Engineer: The target is a DUF4358 domain-containing protein from Eubacteriales, possibly just one domain of it.

Target sequence: MTSSVKYIRRACCGALAILSLTACGKSSMSLDPAETVEQMKDKLTFTDQMTVVDMEGALRIYGVDEALVSDCAALRGSGATAENFSVWKTANEQDAEELEDQLENFLQSWIDGYSDYKPEEVPKLESAVLTQEDHYVILCVSADNEAAETYIDDLLDA

Starting minibinder, 87 residues: QHYTEEDLEEIKETRKETMKEAKRLVAKLDEAETEEEIEEVEEEMEDLIDYIQDLIDNYPVFKNKRMARQFSFFRMMMYQLLYFARQ

Modelled complex:
């Protein structure tokens, strides 16, 4: 079965260099990953019981390079569904681009795994929302990814 | 390296037995109650992952992307289950 990530919503624009200090001004978006996953747990549509996972757990579970990640948090389903949600903060936009590529690898691994384990979950993975804005990456696999995309777009545009 | 039809069948059977062992270890983790039992399963899972990686390194037929992704899926699920068991 051929798998792909269909809802990579946001290409990284040729933006100005993202700076690490707020004094430089232009990329002043600020999300707290832990606070964001708590808020989104109630807004997103999940059919599984979702557990908050801290940074140490998320780094291991998603299999991403911790050197790229300044902060992160996740919601993880039980494994009975493919449902998950995570918010990632990096030091700069280039690190976010690399992290997004690594999270695409996570998605492909979960597509191949659920294709054998529970193929009815694969459509959720194929329509996942994976997007980058500035030095943040967000990945969502929910029961209603169209609604999730709207919530995530609102979050990132605020 | 060339391999015969019999070599291919043996490799497929080895993969099948390996996945059966992976499922056994997940079930064993579900039954583990102590940190020592959890650590034992973790060591067995890591040993299995090392064995599978050795198969991939020595048998080109196992180097396809699907096999690598199945190992990644198994590893990710193992770490999730271990995280839940230790919290």
């Amino acid at each position: 079965m051929t798998s792909s990530v269909k809802y990579i919503r946001r290409a990284c624009c040729g933006a100005l260099a993202i700076l690490s200090l707020t004094a430089c001004g232009k990329s002043s978006m600020s999300l707290d990953p832990a606070e964001t996953v708590e808020q989104m747990k109630d807004k997103l549509t999940f059919t599984d019981q979702m557990t908050v996972v801290d940074m140490e757990g998320a780094l291991r579970i998603y299999g991403v390079d911790e050197a790229l990640v300044s902060d992160c948090a996740a919601l993880r389903g039980s494994g009975a569904t493919a449902e998950n949600f995570s918010v990632w903060k990096t030091a700069n936009e280039q690190d976010a681009e690399e992290l997004e590529d690594q999270l695409e690898n996570f998605l492909q691994s979960w597509i191949d795994g659920y294709s054998d384990y529970k193929p009815e979950e694969v459509p959720k993975l194929e329509s996942a929302v994976l997007t980058q804005e500035d030095h943040y990456v967000i990945l969502c696999v929910s029961a209603d990814n169209e609604a999730a995309e709207t919530y995530i777009d609102d979050l990132l545009d605020a | 390296q060339h391999y015969t039809e019999e070599d291919l069948e043996e490799i497929k059977e080895t993969r099948k037995e390996t996945m059966k062992e992976a499922k056994r270890l997940v079930a064993k983790l579900d039954e583990a109650e102590t940190e020592e039992e959890i650590e034992e399963v973790e060591e067995e899972m890591e040993d299995l992952i090392d064995y599978i990686q050795d198969l991939i390194d020595n048998y080109p037929v196992f180097k396809n992307k699907r096999m690598a992704r199945q190992f990644s899926f198994f590893r990710m699920m193992m770490y999730q289950l271990l995280y839940f068991a230790r919290q």

Where is the site?

Analyst: It spans the target's helical stretches around Arg60 and from Phe106 to Tyr117, plus strand and loop residues including Val53 and Arg76 to Gly79. The binder's third helix lies against it. Every structure and outcome here is computed, and none is measured.

Engineer: Does Tyr79Glu/Phe84Trp push the binder's predicted affinity up or down?

Analyst: Down. Glu79 adds a salt bridge to target Arg60, but the bulkier Trp84 keeps only target Thr51, losing the phenylalanine's packing on target Arg76. The starting design stays.

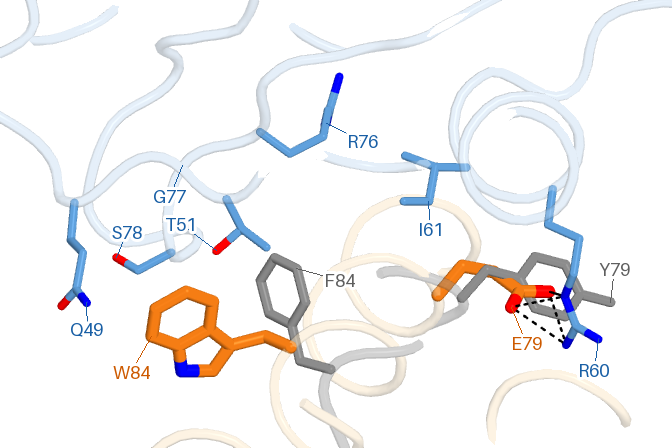
Tyr79Glu/Phe84Trp near target Thr51, Arg60 and Arg76, with old side chains gray, new ones orange and target residues blue. These views use one predicted model apiece and draw its polar contacts as dashes; a bond that most other predictions lack is treated as absent in the text.

Engineer: Characterise the predicted binding outcome of Gln80Met/Tyr83Val.

Analyst: Greatly impaired, with no reliable placement of the binder. Gln80 hydrogen-bonds to target Arg76 and the Gly77 backbone, and Tyr83 to target Asp54. Neither replacement has a polar group to match, so either could be responsible.

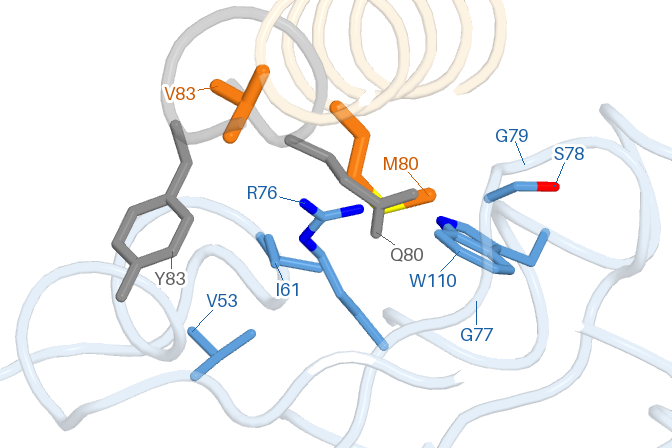
Gln80Met/Tyr83Val near target Val53, Ile61, Arg76 and Gly77.

Engineer: What is the modelled binding consequence of Tyr79Glu alone?

Analyst: Improvement. Glutamate keeps the packing on target Arg60 and Ile61 while pairing with the arginine's positive charge. That suggests Trp84 causes the earlier decline. This becomes the best design so far, and further edits build on it.

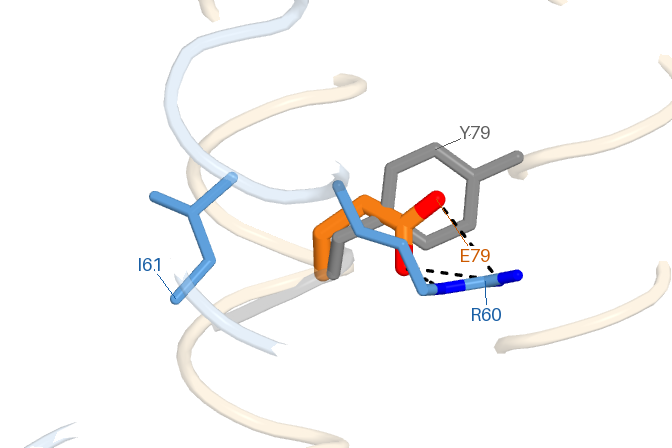
Tyr79Glu beside target Arg60 and Ile61.

Engineer: Is Arg69Asn/Arg75Glu worth pursuing for binding?

Analyst: No, it is predicted to bind far worse. Short, neutral Asn69 gives up the salt bridge to target Asp112 and packing on target Gln108 and Ser109. Glu75 loses the hydrogen bond to the target's Arg60 backbone. The binder shifts, and its Gln80 hydrogen bonds go too.

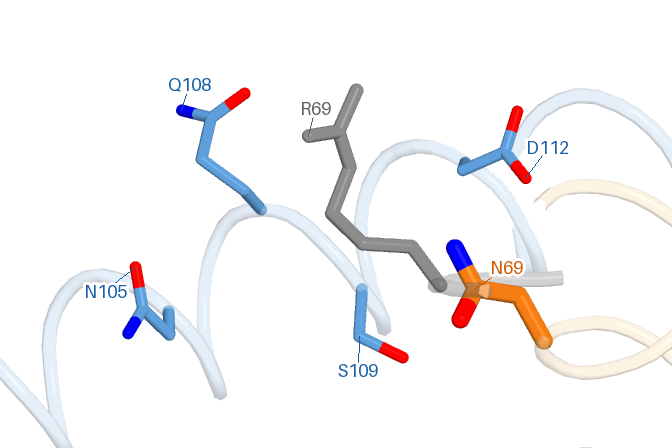
Arg69Asn near target Gln108, Ser109 and Asp112.

Engineer: Which way does Phe73Trp/Gln80Trp move computed affinity?

Analyst: Sharply down, leaving no dependable binding position. Phe73 normally nestles against target Trp110, Gly113, Tyr114 and Tyr117, and Gln80 against target Ile61 and Arg76. Tryptophan may be too large at either spot.

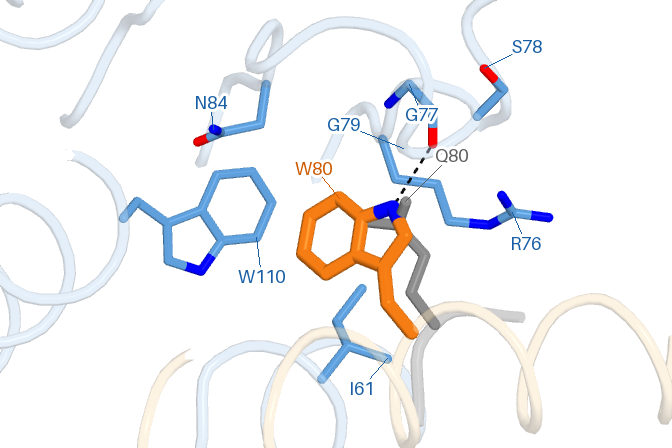
Gln80Trp near target Ile61, Arg76 and Gly77.

Engineer: How would you characterise predicted binding with Ser72Asp/Phe84Glu?

Analyst: Impaired. Binder position 72 only grazes target Ser109, before and after. Glu84 gives up the ring's packing on target Thr51 and Arg76 to Ser78, which seems the likelier cost, though neither edit is isolated.

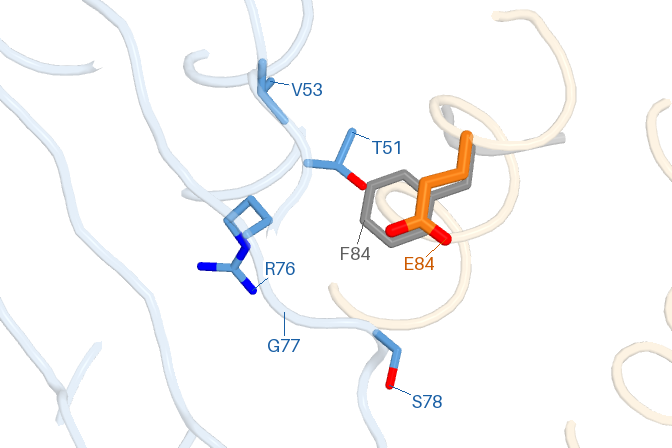
Phe84Glu near target Thr51, Arg76, Gly77 and Ser78.

Engineer: Sum up the expected binding consequence of Glu46Leu/Tyr83Val.

Analyst: Steep decline, without a trustworthy docked arrangement. Leucine cannot keep the salt bridge from Glu46, on the binder's second helix, to target Arg60. Valine lacks Tyr83's reach along target Val53, Asp54 and Gly57. Both designs with Val83 fare badly, but each carries another edit.

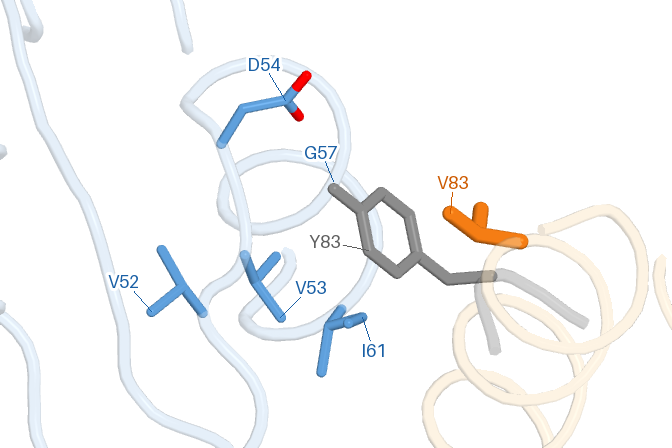
Tyr83Val, laid onto the earlier design's pose, near target Val53, Asp54 and Gly57.

Engineer: Does Arg75Tyr/Phe84Thr merit pursuing for binding?

Analyst: No, modelled binding is much weaker. Tyr75 loses the hydrogen bond to the target's Arg60 backbone, and small Thr84 retains only target Ser78. The binder moves, drawing its Met76 off target Phe106 and its Met77 off target Trp110.

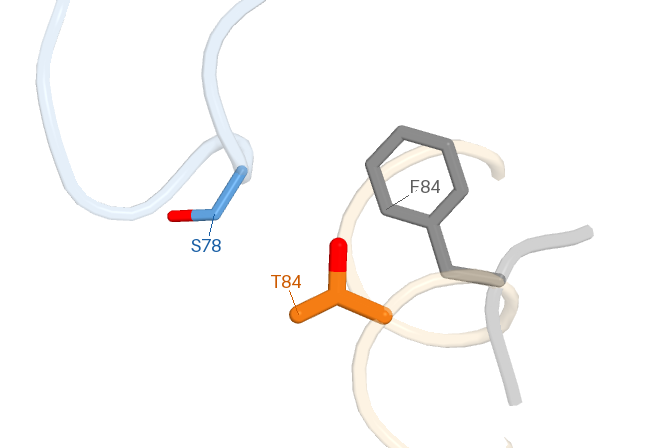
Phe84Thr near target Ser78, with the old binder laid onto the new pose.

Engineer: I'd welcome your opinion on whether Gln70Tyr raises or lowers predicted affinity.

Analyst: It lowers it greatly. Where glutamine hardly meets the target, tyrosine rests on target Gly113 and hydrogen-bonds to target Asp116, and the binder's first helix gains contacts. But binder Arg69 loses its salt bridge to target Asp112, and binder Arg75 its hydrogen bond. The ring apparently gains its contacts at the expense of more valuable ones.

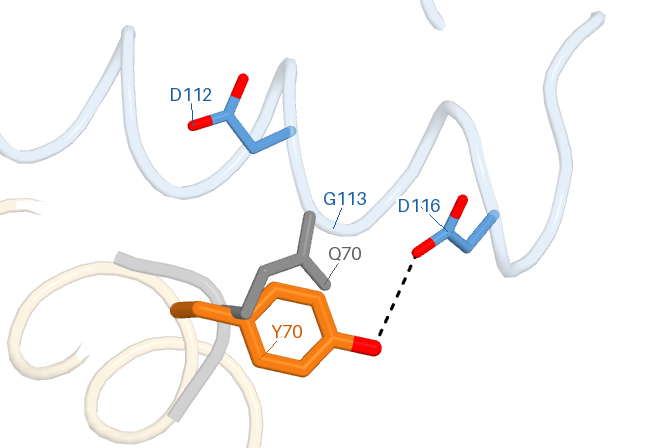
Gln70Tyr beside target Asp112, Gly113 and Asp116.

Engineer: Characterise the computed binding outcome of Gln70Asn/Gln80Phe.

Analyst: Severely impaired, and the binder's placement is uncertain. Asn70 shortens a marginal side chain, while Phe80 cannot hydrogen-bond to target Arg76 or Gly77. I suspect the latter, since every design replacing Gln80 does this, though always with a second edit.

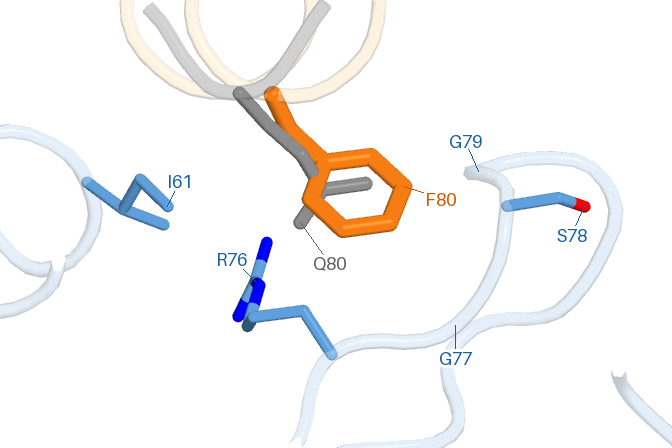
Gln80Phe near target Ile61, Arg76 and Gly77.

Engineer: A verdict on the predicted binding consequence of Ala22Phe/Met76Gln?

Analyst: Improvement. On the binder's first helix, Phe22 reaches target Tyr117, which alanine does not. Gln76 keeps methionine's contact with target Phe106 and turns packing on target Trp110 into a hydrogen bond. Binder Arg15, Met19 and Lys23 also engage target Asp112, Asp116 and Tyr117, respectively. Either edit may deserve the credit, and both join Glu79 in the best design so far.

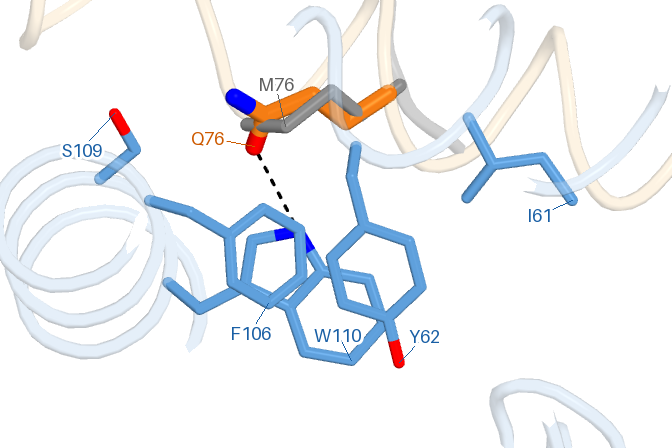
Met76Gln near target Ile61, Phe106 and Trp110.

Engineer: Is Phe73Ser/Glu79Phe worth taking further for binding?

Analyst: No, expected binding is far worse, and no convincing complex emerges. Serine is too small to replace Phe73 against the target's aromatic patch, and Phe79 forfeits the salt bridge to target Arg60. Since the similarly shaped tyrosine sits at 79 in the starting design, Ser73 is the stronger suspect.

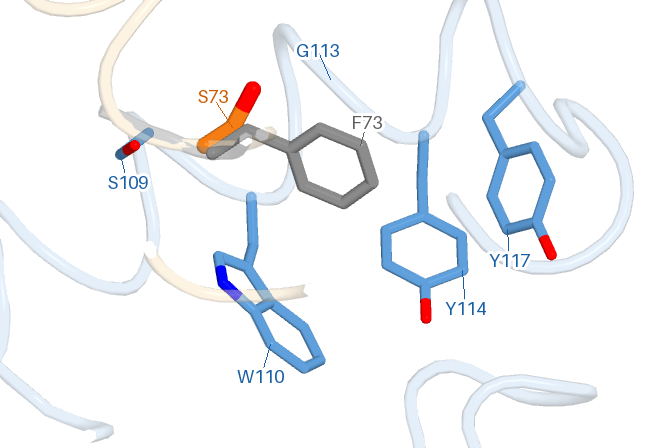
Phe73Ser near target Trp110, Gly113, Tyr114 and Tyr117.

Engineer: Does Ile52Val/Glu79Tyr send modelled affinity up or down?

Analyst: Up. Position 52, on the binder's second helix, has no lasting target contact either way. Tyr79 still lies on target Arg60 and Ile61, without the salt bridge. Binder Arg15 gains a salt bridge to target Asp112, while binder Arg75 and Tyr83 lose hydrogen bonds to the target's backbone. The contacts don't clearly explain the gain, and the preference at 79 may depend on the surrounding edits. This is now the best design so far.

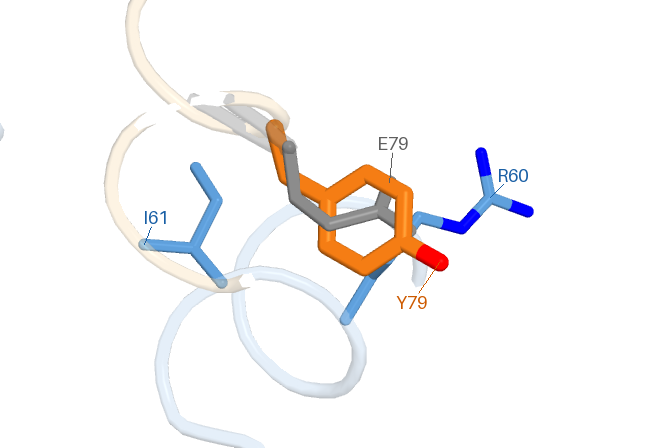
Glu79Tyr beside target Arg60 and Ile61.

Engineer: Characterise the expected binding outcome of Thr34Asp/Arg69Tyr.

Analyst: Impaired. Binder loop position 34 stays clear of the target. Tyr69 keeps target Gln108 and Ser109 and hydrogen-bonds to target Asn105, but leaves target Asp112. A positive side chain probably suits that acidic neighbour better, although Asp34 could contribute.

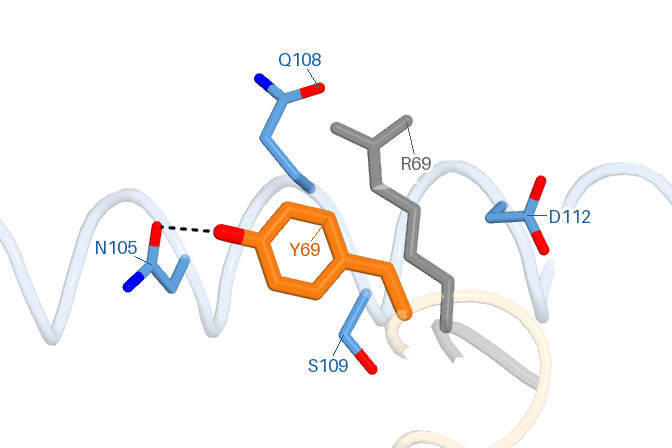
Arg69Tyr near target Asn105, Gln108, Ser109 and Asp112.

Engineer: Briefly, what is the predicted binding consequence of Gln70Leu?

Analyst: Essentially none. Leucine, like glutamine, just brushes target Asp112, so little seems to be at stake. The best design so far keeps Gln70.

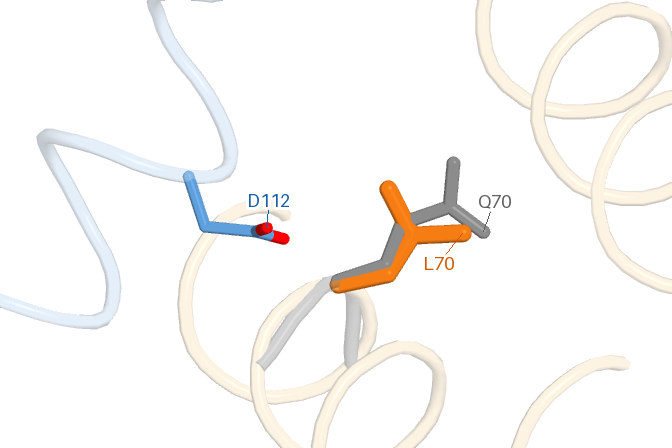
Gln70Leu beside target Asp112.

Engineer: Is Phe73Leu worth pursuing for binding?

Analyst: No, it is predicted to bind far worse. Leucine still meets target Trp110, Gly113 and Tyr114 but loses Tyr117, even though binder Met77 picks that residue up. As a lone edit, it suggests this patch needs the broad, flat ring, and that hydrophobicity is not enough.

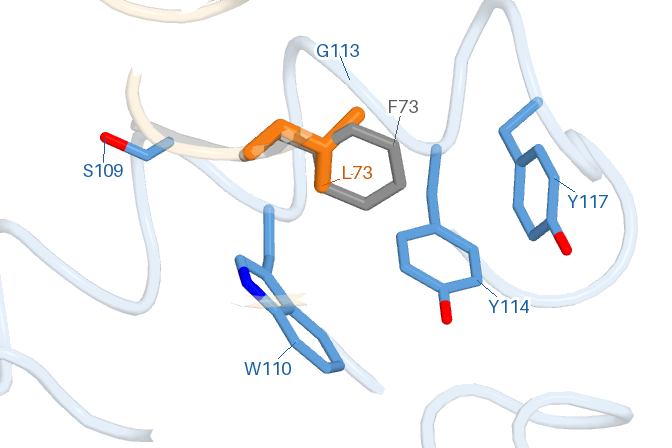
Phe73Leu near target Trp110, Gly113, Tyr114 and Tyr117.

Engineer: Which design is best overall?

Analyst: The one carrying Ala22Phe/Ile52Val/Met76Gln, with position 79 back to tyrosine. Its predicted binding is far better than the starting design's, and its modelled interface is confident.

Final sequence: QHYTEEDLEEIKETRKETMKEFKRLVAKLDEAETEEEIEEVEEEMEDLIDYVQDLIDNYPVFKNKRMARQFSFFRQMMYQLLYFARQ

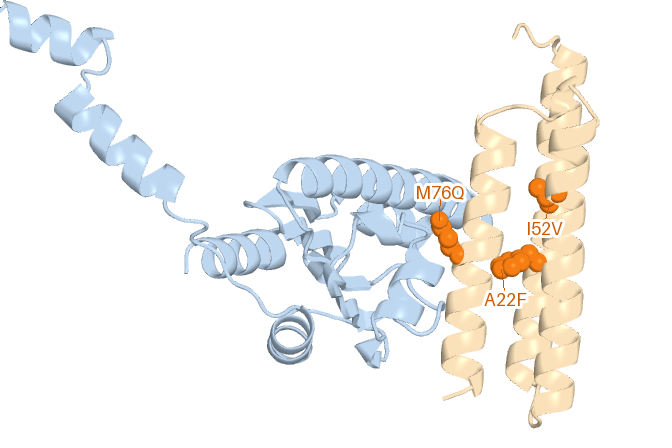
The whole final complex, with the target pale blue, the binder pale orange and side chains that differ from the start as orange spheres.

Engineer: What does this target want from a binder?

Analyst: The predictions favor a third helix with Phe73 and Met77 against target Trp110 and Tyr114, a long, positive Arg69 near target Asp112, and polar Gln80 bonding to target Arg76 and Gly77. They also favor keeping aromatic Tyr83 on target Val53 and Phe84 on target Gly77 and Ser78. Position 79 can be tyrosine or glutamate against target Arg60, depending on context.

Phe22 on target Tyr117 is favored together with Gln76 bonding to target Trp110, supported by binder Arg15, Met19 and Lys23 along target Asp112, Asp116 and Tyr117.

The clearest things to avoid are leucine at binder position 73 and tyrosine at 70. On evidence from paired edits, the predictions also discourage hydrophobic replacements for Gln80, shrinking Tyr83, and replacing Arg69, Arg75 or Phe84.